# A minibinder against an Actinomycetes 2'-5' RNA ligase

The target was the 2'-5' RNA ligase from Actinomycetes, or possibly one domain of it.

Target sequence: MLQSVEALLDPVLDASVREEWARLLEAGLPSQARHTGSSNAPHVTLAVAERIGADVDARLAGAVPADLPALRLGGVLVFPGRSGRCVLARSVVVSAGLLDLHARLLDVVGDEPGVVAHVRPDAWTPHVTLAHRLDVGLLPAALAALDDVGREREGRVGGVRRWDPEAQETWLL

Starting binder: RRRSSRVGFELVELVRRVFRPGPVEVVVEVYLITRDDGRESYLVLVYIYTPFGLYVFVAQIRR

Co-folded model of the target and the binder:
């Protein structure tokens, strides 16, 4: 399956997103909280490819800056899906630091097979997913369950990890 | 709506317009949101249906 590189949130932002996941779940709505694996965490997807080899993983670790950038969550995004359903997410403010982090990691991954087009720097819309497969008719209920649709939340990138779904493994870079 | 309940939401305005050629349909819904601590706000959703997809804009206005 697809391999990914993901920015994790600092503990305060992580807790705030998990609170929103919980509010959706308590309202009987789709939520990322429904996933029970220990790797389930709020994150921003930085790169996705069909394959990321071990030599590229070593180079990824070296490309992660010692000073991780600020991370600001913004308002709600809705991405269209199939059959009248959508993805609900928090937007991420596109700062120079975040763009630099993203570009560094994608430069390393860029020659790997099947790099996904929408994660490229000129096409990337950073976000933190709250729910998949949400019926559009339930959007008002979902937005009402969240803590302030337009509330900006500030913190930092808390780490950068690899996700290997074939091995079911995740590790910090 | 009671202050001690969970988050309440109530549709208070619905507007629908169809624009031609296209067609483009615009639906505006306004909800009154009431929270456990008595805070109230308006949640405004604007749905824009086009032949190419659905666009949703959201705003929240505190009272």
């Amino acid at each position: 399956m697809l391999q990914s590189v993901e920015a994790l949130l600092d503990p305060v932002l992580d807790a705030s997103v998990r609170e929103e996941w919980a509010r959706l779940l308590e309202a009987g709505l789709p939520s990322q909280a429904r996933h029970t694996g220990s790797s389930n965490a709020p994150h921003v997807t930085l790169a996705v490819a069909e394959r990321i080899g071990a030599d590229v993983d070593a180079r990824l670790a070296g490309a992660v800056p010692a000073d991780l950038p600020a991370l600001r969550l913004g308002g709600v995004l809705v991405f269209p899906g199939r059959s009248g359903r959508c993805v609900l997410a928090r937007s991420v403010v596109v700062s120079a630091g975040l763009l630099d982090l993203h570009a560094r990691l994608l430069d390393v991954v860029g020659d790997e097979p099947g790099v996904v087009a929408h994660v490229r720097p000129d096409a990337w819309t950073p976000h933190v997913t709250l729910a998949h497969r949400l019926d559009v008719g339930l959007l008002p209920a979902a937005l009402a369950a969240l803590d302030d649709v337009g509330r900006e939340r500030e913190g930092r990138v808390g780490g950068v990890r690899r996700w290997d779904p074939e091995a079911q493994e995740t590790w910090l870079l | 709506r009671r202050r001690s309940s969970r988050v309440g939401f109530e549709l208070v305005e619905l507007v629908r317009r169809v624009f031609r050629p296209g067609p483009v349909e615009v639906v505006v819904e306004v909800y009154l949101i009431t929270r456990d601590d008595g805070r109230e706000s308006y949640l405004v959703l604007v749905y824009i249906y086009t032949p190419f997809g659905l666009y949703v804009f959201v705003a929240q206005i505190r009272r």

Everything said here about structure and binding comes from computed predictions, not measurements.

## The contacts around target Val136 and Ala141

Round 1 made the change p.Tyr47Leu in the binder's fourth strand. The starting design could not be placed reliably on the target, so Tyr47 had no assignable partner. The variant was predicted to bind far better and became the reference, the best design so far and the basis for further changes. Leu47 lay against target Val136, a hydrophobic pairing that plausibly helped settle the binder.

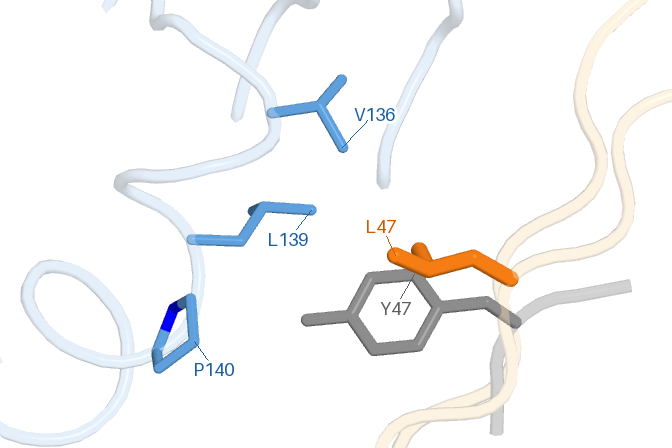
The change p.Tyr47Leu beside target Val136, Leu139 and Pro140, with the old side chain gray, the new one orange and target residues blue. In every panel, a dashed line is a polar contact in that particular model; the discussion ignores those that don't recur across predictions.

Round 2 tried p.Arg6Tyr in the first strand, where the arginine grazed target Glu26. This was expected to hurt badly and was dropped. No dependable pose remained, so there were no contacts to explain the loss.

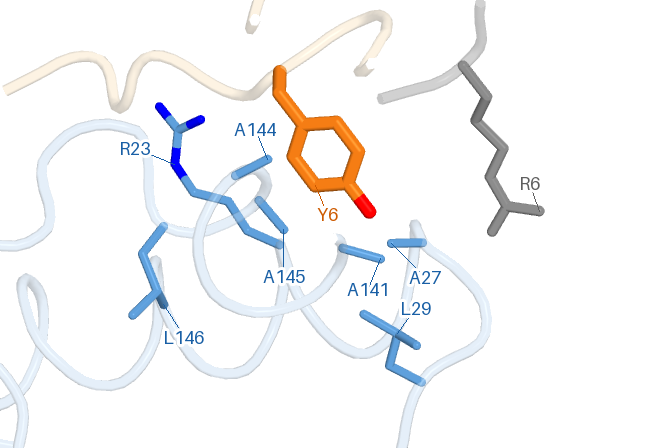
The change p.Arg6Tyr, laid onto the earlier pose, near target Ala27, Leu29, Ala141 and Ala144.

Round 3 combined p.Arg6Tyr with p.Leu47Ile, replacing the residues beside target Glu26 and Val136. Predicted binding was better, and the pair entered the reference. Tyr6 rested on target Ala141 and Ile47 held Val136, although binder Leu54 lost touch with that valine. Since the same tyrosine had fared badly alongside Leu47, its effect apparently depended on the rest of the binder.

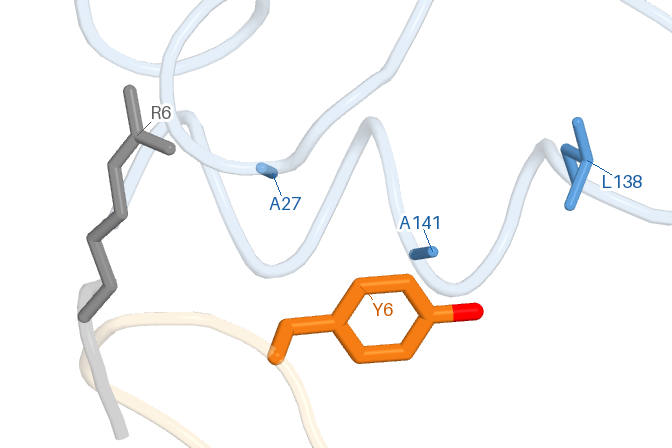
The change p.Arg6Tyr, with the old binder laid onto the new pose, near target Ala27, Leu138 and Ala141.

## The acidic loop at target Asp147

Round 4 brought together p.Tyr6Arg, p.Arg39Ser and p.Gln60Glu. Tyr6 had covered target Ala141, Arg39 had formed a salt bridge with target Asp147, and Gln60 had hydrogen-bonded to the backbone of target Asp147 and Val149 while leaning on the latter. The design was predicted to bind far worse and was discarded. It had no reliable placement, perhaps because removing a salt bridge and adding a carboxylate both worked against an acidic loop.

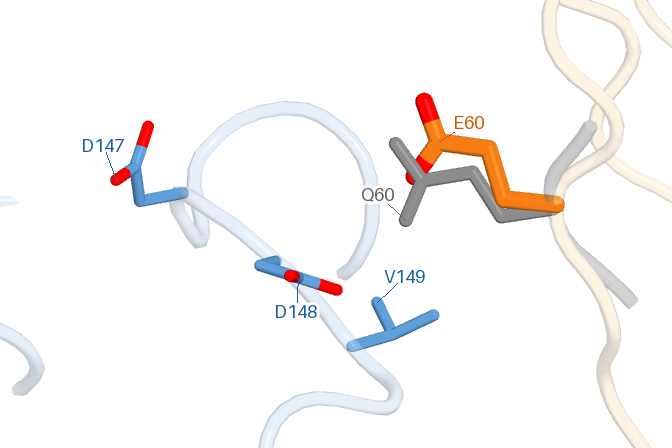
The change p.Gln60Glu beside target Asp147, Asp148 and Val149.

In round 5, the third strand received p.Ile33Leu and p.Arg35Asp. Ile33 had touched target Ala144; Arg35 had hydrogen-bonded to the backbone of Ala144 and Asp147 and lain along Asp147 in a salt bridge. Together the changes were expected to hurt, so the reference stood. Leu33 still met Ala144, joined by binder Leu11, but Asp35 found no lasting partner and binder Arg39 lost its salt bridge. Charge reversal seemed the likelier cause, though it was not isolated.

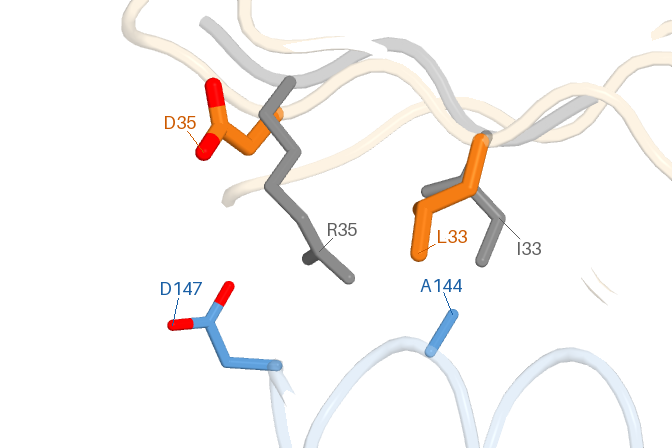
The changes p.Arg35Asp and p.Ile33Leu beside target Ala144 and Asp147.

## The hydrophobic patch around target Val78 and Val136

Round 6 enlarged three side chains through p.Tyr6Trp, p.Leu54Phe and p.Val56Met. On the target, Tyr6 had met Ala141, Leu54 had met Pro80, and Val56 had met Val78 and Leu139. The prediction was for worse binding, and none was kept. Trp6 additionally reached target Leu29 and Leu138, Phe54 added Val78 and Val136, and Met56 kept the valine's partners, while binder Ile47 lost Val136. The extra bulk may have displaced existing packing.

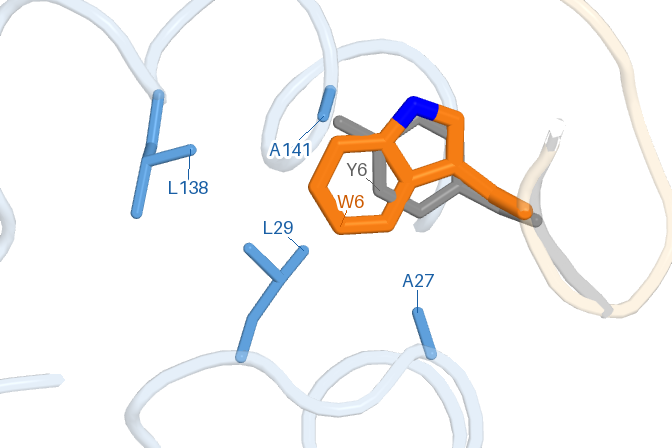
The change p.Tyr6Trp among target Ala27, Leu29, Leu138 and Ala141.

Round 7 introduced p.Arg35Val, p.Val56Asn and p.Arg62Met. Arg35 had engaged target Ala144 and Asp147, Val56 had sat against Val78 and Leu139, and Arg62 had brushed Asp148. This set was expected to hurt greatly and was rejected. The binder's position became uncertain, plausibly because it shed positive charge near the acidic loop while putting a polar amide against a greasy surface.

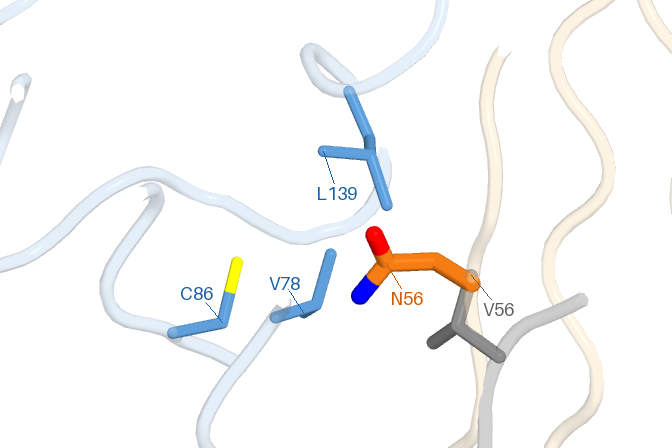
The change p.Val56Asn, laid onto the earlier pose, near target Val78, Cys86 and Leu139.

Round 8 made p.Val7Pro, p.Ile47Tyr and p.Phe52Glu. In the binder's loops, Val7 had only skimmed target Glu26 and Phe52 had no persistent partner; Ile47 had touched target Val136. Predicted to bind better, this design became the reference. Pro7 settled against Glu26, Tyr47 met Val136, and Glu52 made no stable contact. Binder Leu11 gained target Ala144, and Leu54 regained Val136. Proline may have stiffened its loop, and glutamate may have suited an exposed site, but no single change could be credited. Tyr47, the starting residue, was evidently acceptable in this setting.

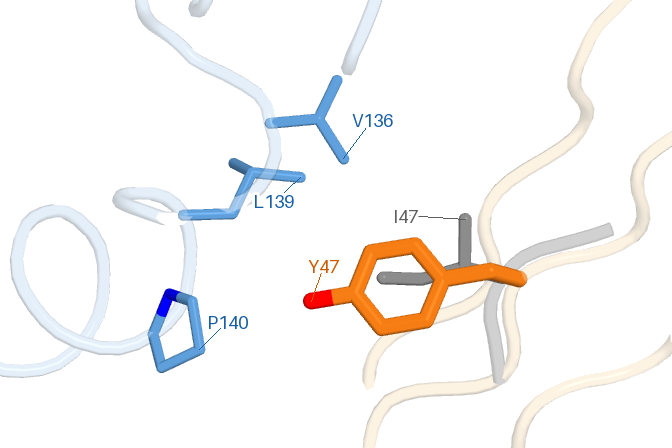
The change p.Ile47Tyr beside target Val136, Leu139 and Pro140.

## Along the target helix from Val136 to the acidic loop

Round 9 paired p.Ile33Trp, facing target Ala144, with p.Gln60Lys, where the glutamine bonded to the backbone of target Asp147 and Val149. Binding was predicted to be far worse, and the reference stayed. Trp33 added Asp147 and binder Phe9 gained target Ala141, but Lys60 retained only the bond to Asp147. Binder Arg35, Leu43 and Val56 also lost their holds on target Ala144, Leu143 and Val78, respectively. The large ring may have shifted the sheet, and lysine cannot both donate and accept hydrogen bonds as an amide does.

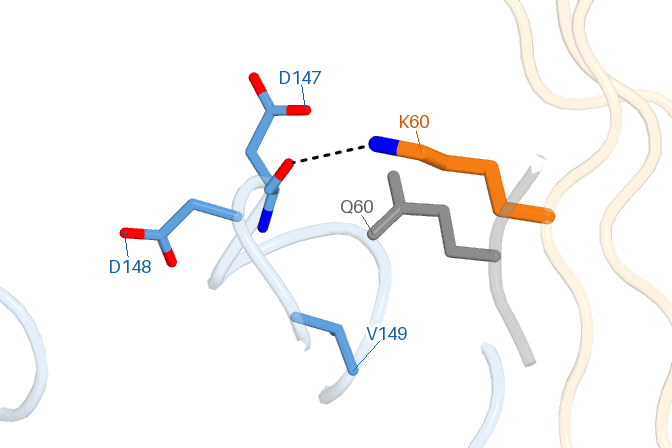
The change p.Gln60Lys beside target Asp147, Asp148 and Val149.

Round 10 tested p.Tyr6Arg and p.Leu54Phe, with Tyr6 previously on target Ala141 and Leu54 on target Pro80 and Val136. The combination was expected to hurt and was set aside. Phe54 kept the same partners, whereas Arg6 held nothing consistently. That pointed to the missing tyrosine contact, without excluding a poorer fit of phenylalanine.

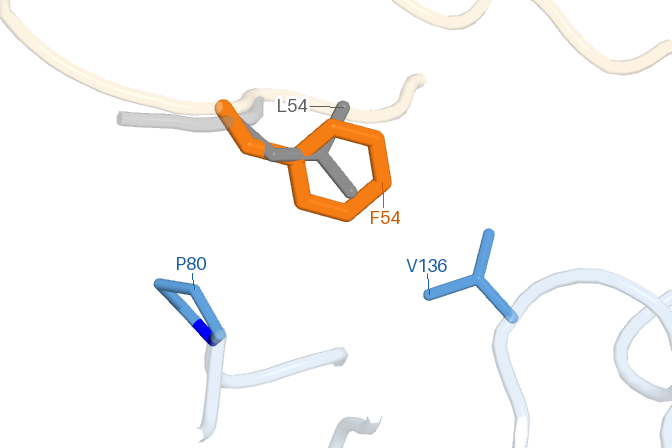
The change p.Leu54Phe beside target Pro80 and Val136.

In round 11, p.Tyr49Arg replaced a fourth-strand residue that just reached target Val136. The variant was predicted to bind worse and was not retained. Arg49 had no regular partner. So small a contact difference explained little, though the tyrosine may have supported the binder's own sheet.

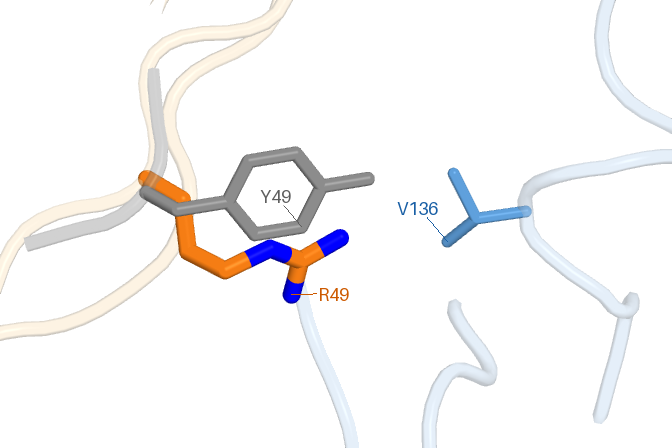
The change p.Tyr49Arg near target Val136.

Round 12 combined p.Tyr6Arg and p.Arg35Asp, altering the partner of target Ala141 and that of Ala144 and Asp147. These changes were expected to hurt severely, and neither was kept. Arg6 scarcely reached target Glu26, and Asp35 sat close to the likewise negative Asp147. Binder Arg39 lost its salt bridge, Leu11 left Ala144, and Gln60 traded its bond to the Asp147 backbone for one to the side chain. Repulsion probably contributed, alongside the loss of Tyr6.

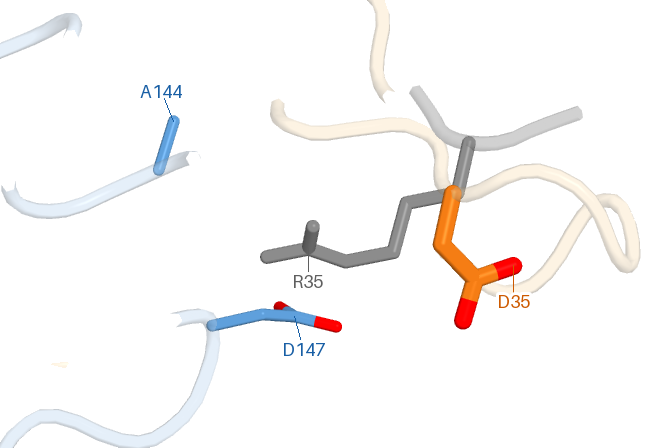
The change p.Arg35Asp beside target Ala144 and Asp147.

## The face of the binder's sheet

Round 13 made only p.Val56Tyr, at the fifth-strand position against target Val78 and Leu139. Far worse binding was predicted, so valine stayed. Tyr56 kept those partners and added target Val136, yet binder Leu11 came away from target Ala144. The ring was probably too large to let the rest of the sheet sit closely.

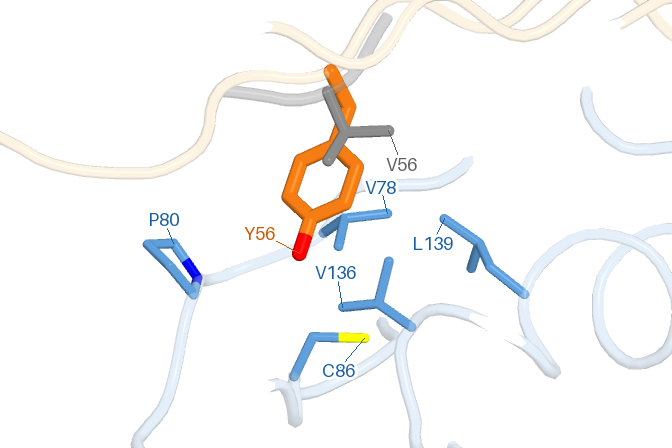
The change p.Val56Tyr among target Val78, Pro80, Cys86, Val136 and Leu139.

Round 14 joined p.Glu29Lys, at the fringe of target Pro140, with p.Arg39Tyr, at the salt bridge to target Asp147. The design was predicted to bind far worse and went no further. No trustworthy complex emerged. Losing the salt bridge was a plausible cause, as in round 4, but Arg39 was never changed alone.

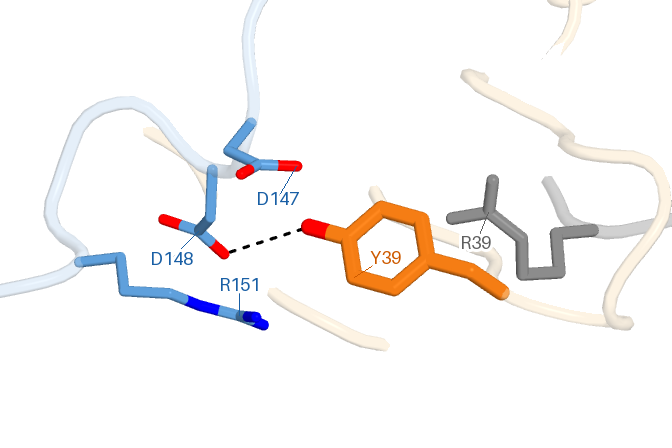
The change p.Arg39Tyr near target Asp147, Asp148 and Arg151.

Round 15 applied p.Tyr47Thr and p.Leu54Val to residues that both touched target Val136, with Leu54 also on target Pro80. They were expected to hurt a great deal, leaving the reference unchanged. Thr47 made no sustained contact and Val54 only grazed Pro80. Both residues generally suit strands, but here they seemed too short to reach across.

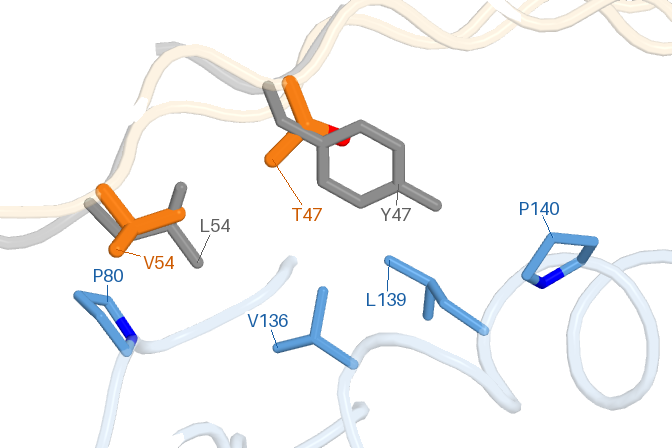
The changes p.Leu54Val and p.Tyr47Thr near target Pro80, Val136, Leu139 and Pro140.

Round 16 tried p.Tyr47Met alone, again at the contact with target Val136. This variant was predicted to bind far worse and was dropped. It could not be positioned with confidence. Methionine may have been too flexible where branched or aromatic side chains had served, though no contacts were available to check this.

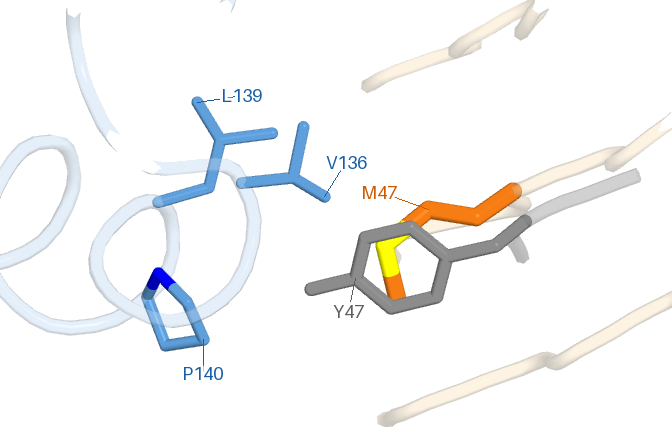
The change p.Tyr47Met beside target Val136, Leu139 and Pro140.

## The whole interface

The best design came from round 8 and was predicted to bind far better than the start, with a confidently modelled interface. Because position 47 had returned to tyrosine, its net changes were p.Arg6Tyr, p.Val7Pro and p.Phe52Glu.

Final binder: RRRSSYPGFELVELVRRVFRPGPVEVVVEVYLITRDDGRESYLVLVYIYTPEGLYVFVAQIRR

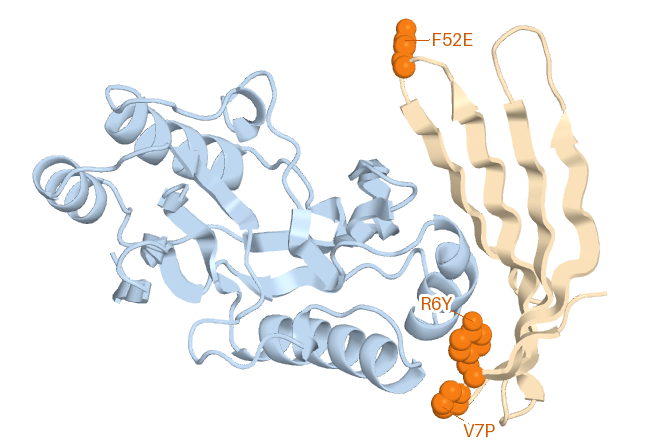
The final complex, with the target pale blue, the binder pale orange and side chains that differ from the start as orange spheres.

The predictions favored a hydrophobic sheet laid across the target helix. Binder Phe9, Leu11, Tyr31, Ile33, Leu43, Leu45 and Val58 covered the stretch from target Leu139 to Ala145, although only Ile33 was varied. Nearby, Tyr6 met target Ala141 and Pro7 met Glu26, each favored only in combination with other changes. At the patch of target Val78, Pro80, Val136 and Leu139, the preferred binder had a compact valine at 56, leucine at 54 and, depending on context, tyrosine, isoleucine or leucine at 47, with Tyr49 alongside.

At the target's acidic loop, the predictions favored binder arginines at 35 and 39 for Asp147 and at 62 for Asp148, with the Gln60 amide bonding to the backbone. They argued against negative charge facing that loop, shortening 47 and 54 together, methionine at 47, and extra bulk at 56, even when the larger side chain touched more of the target.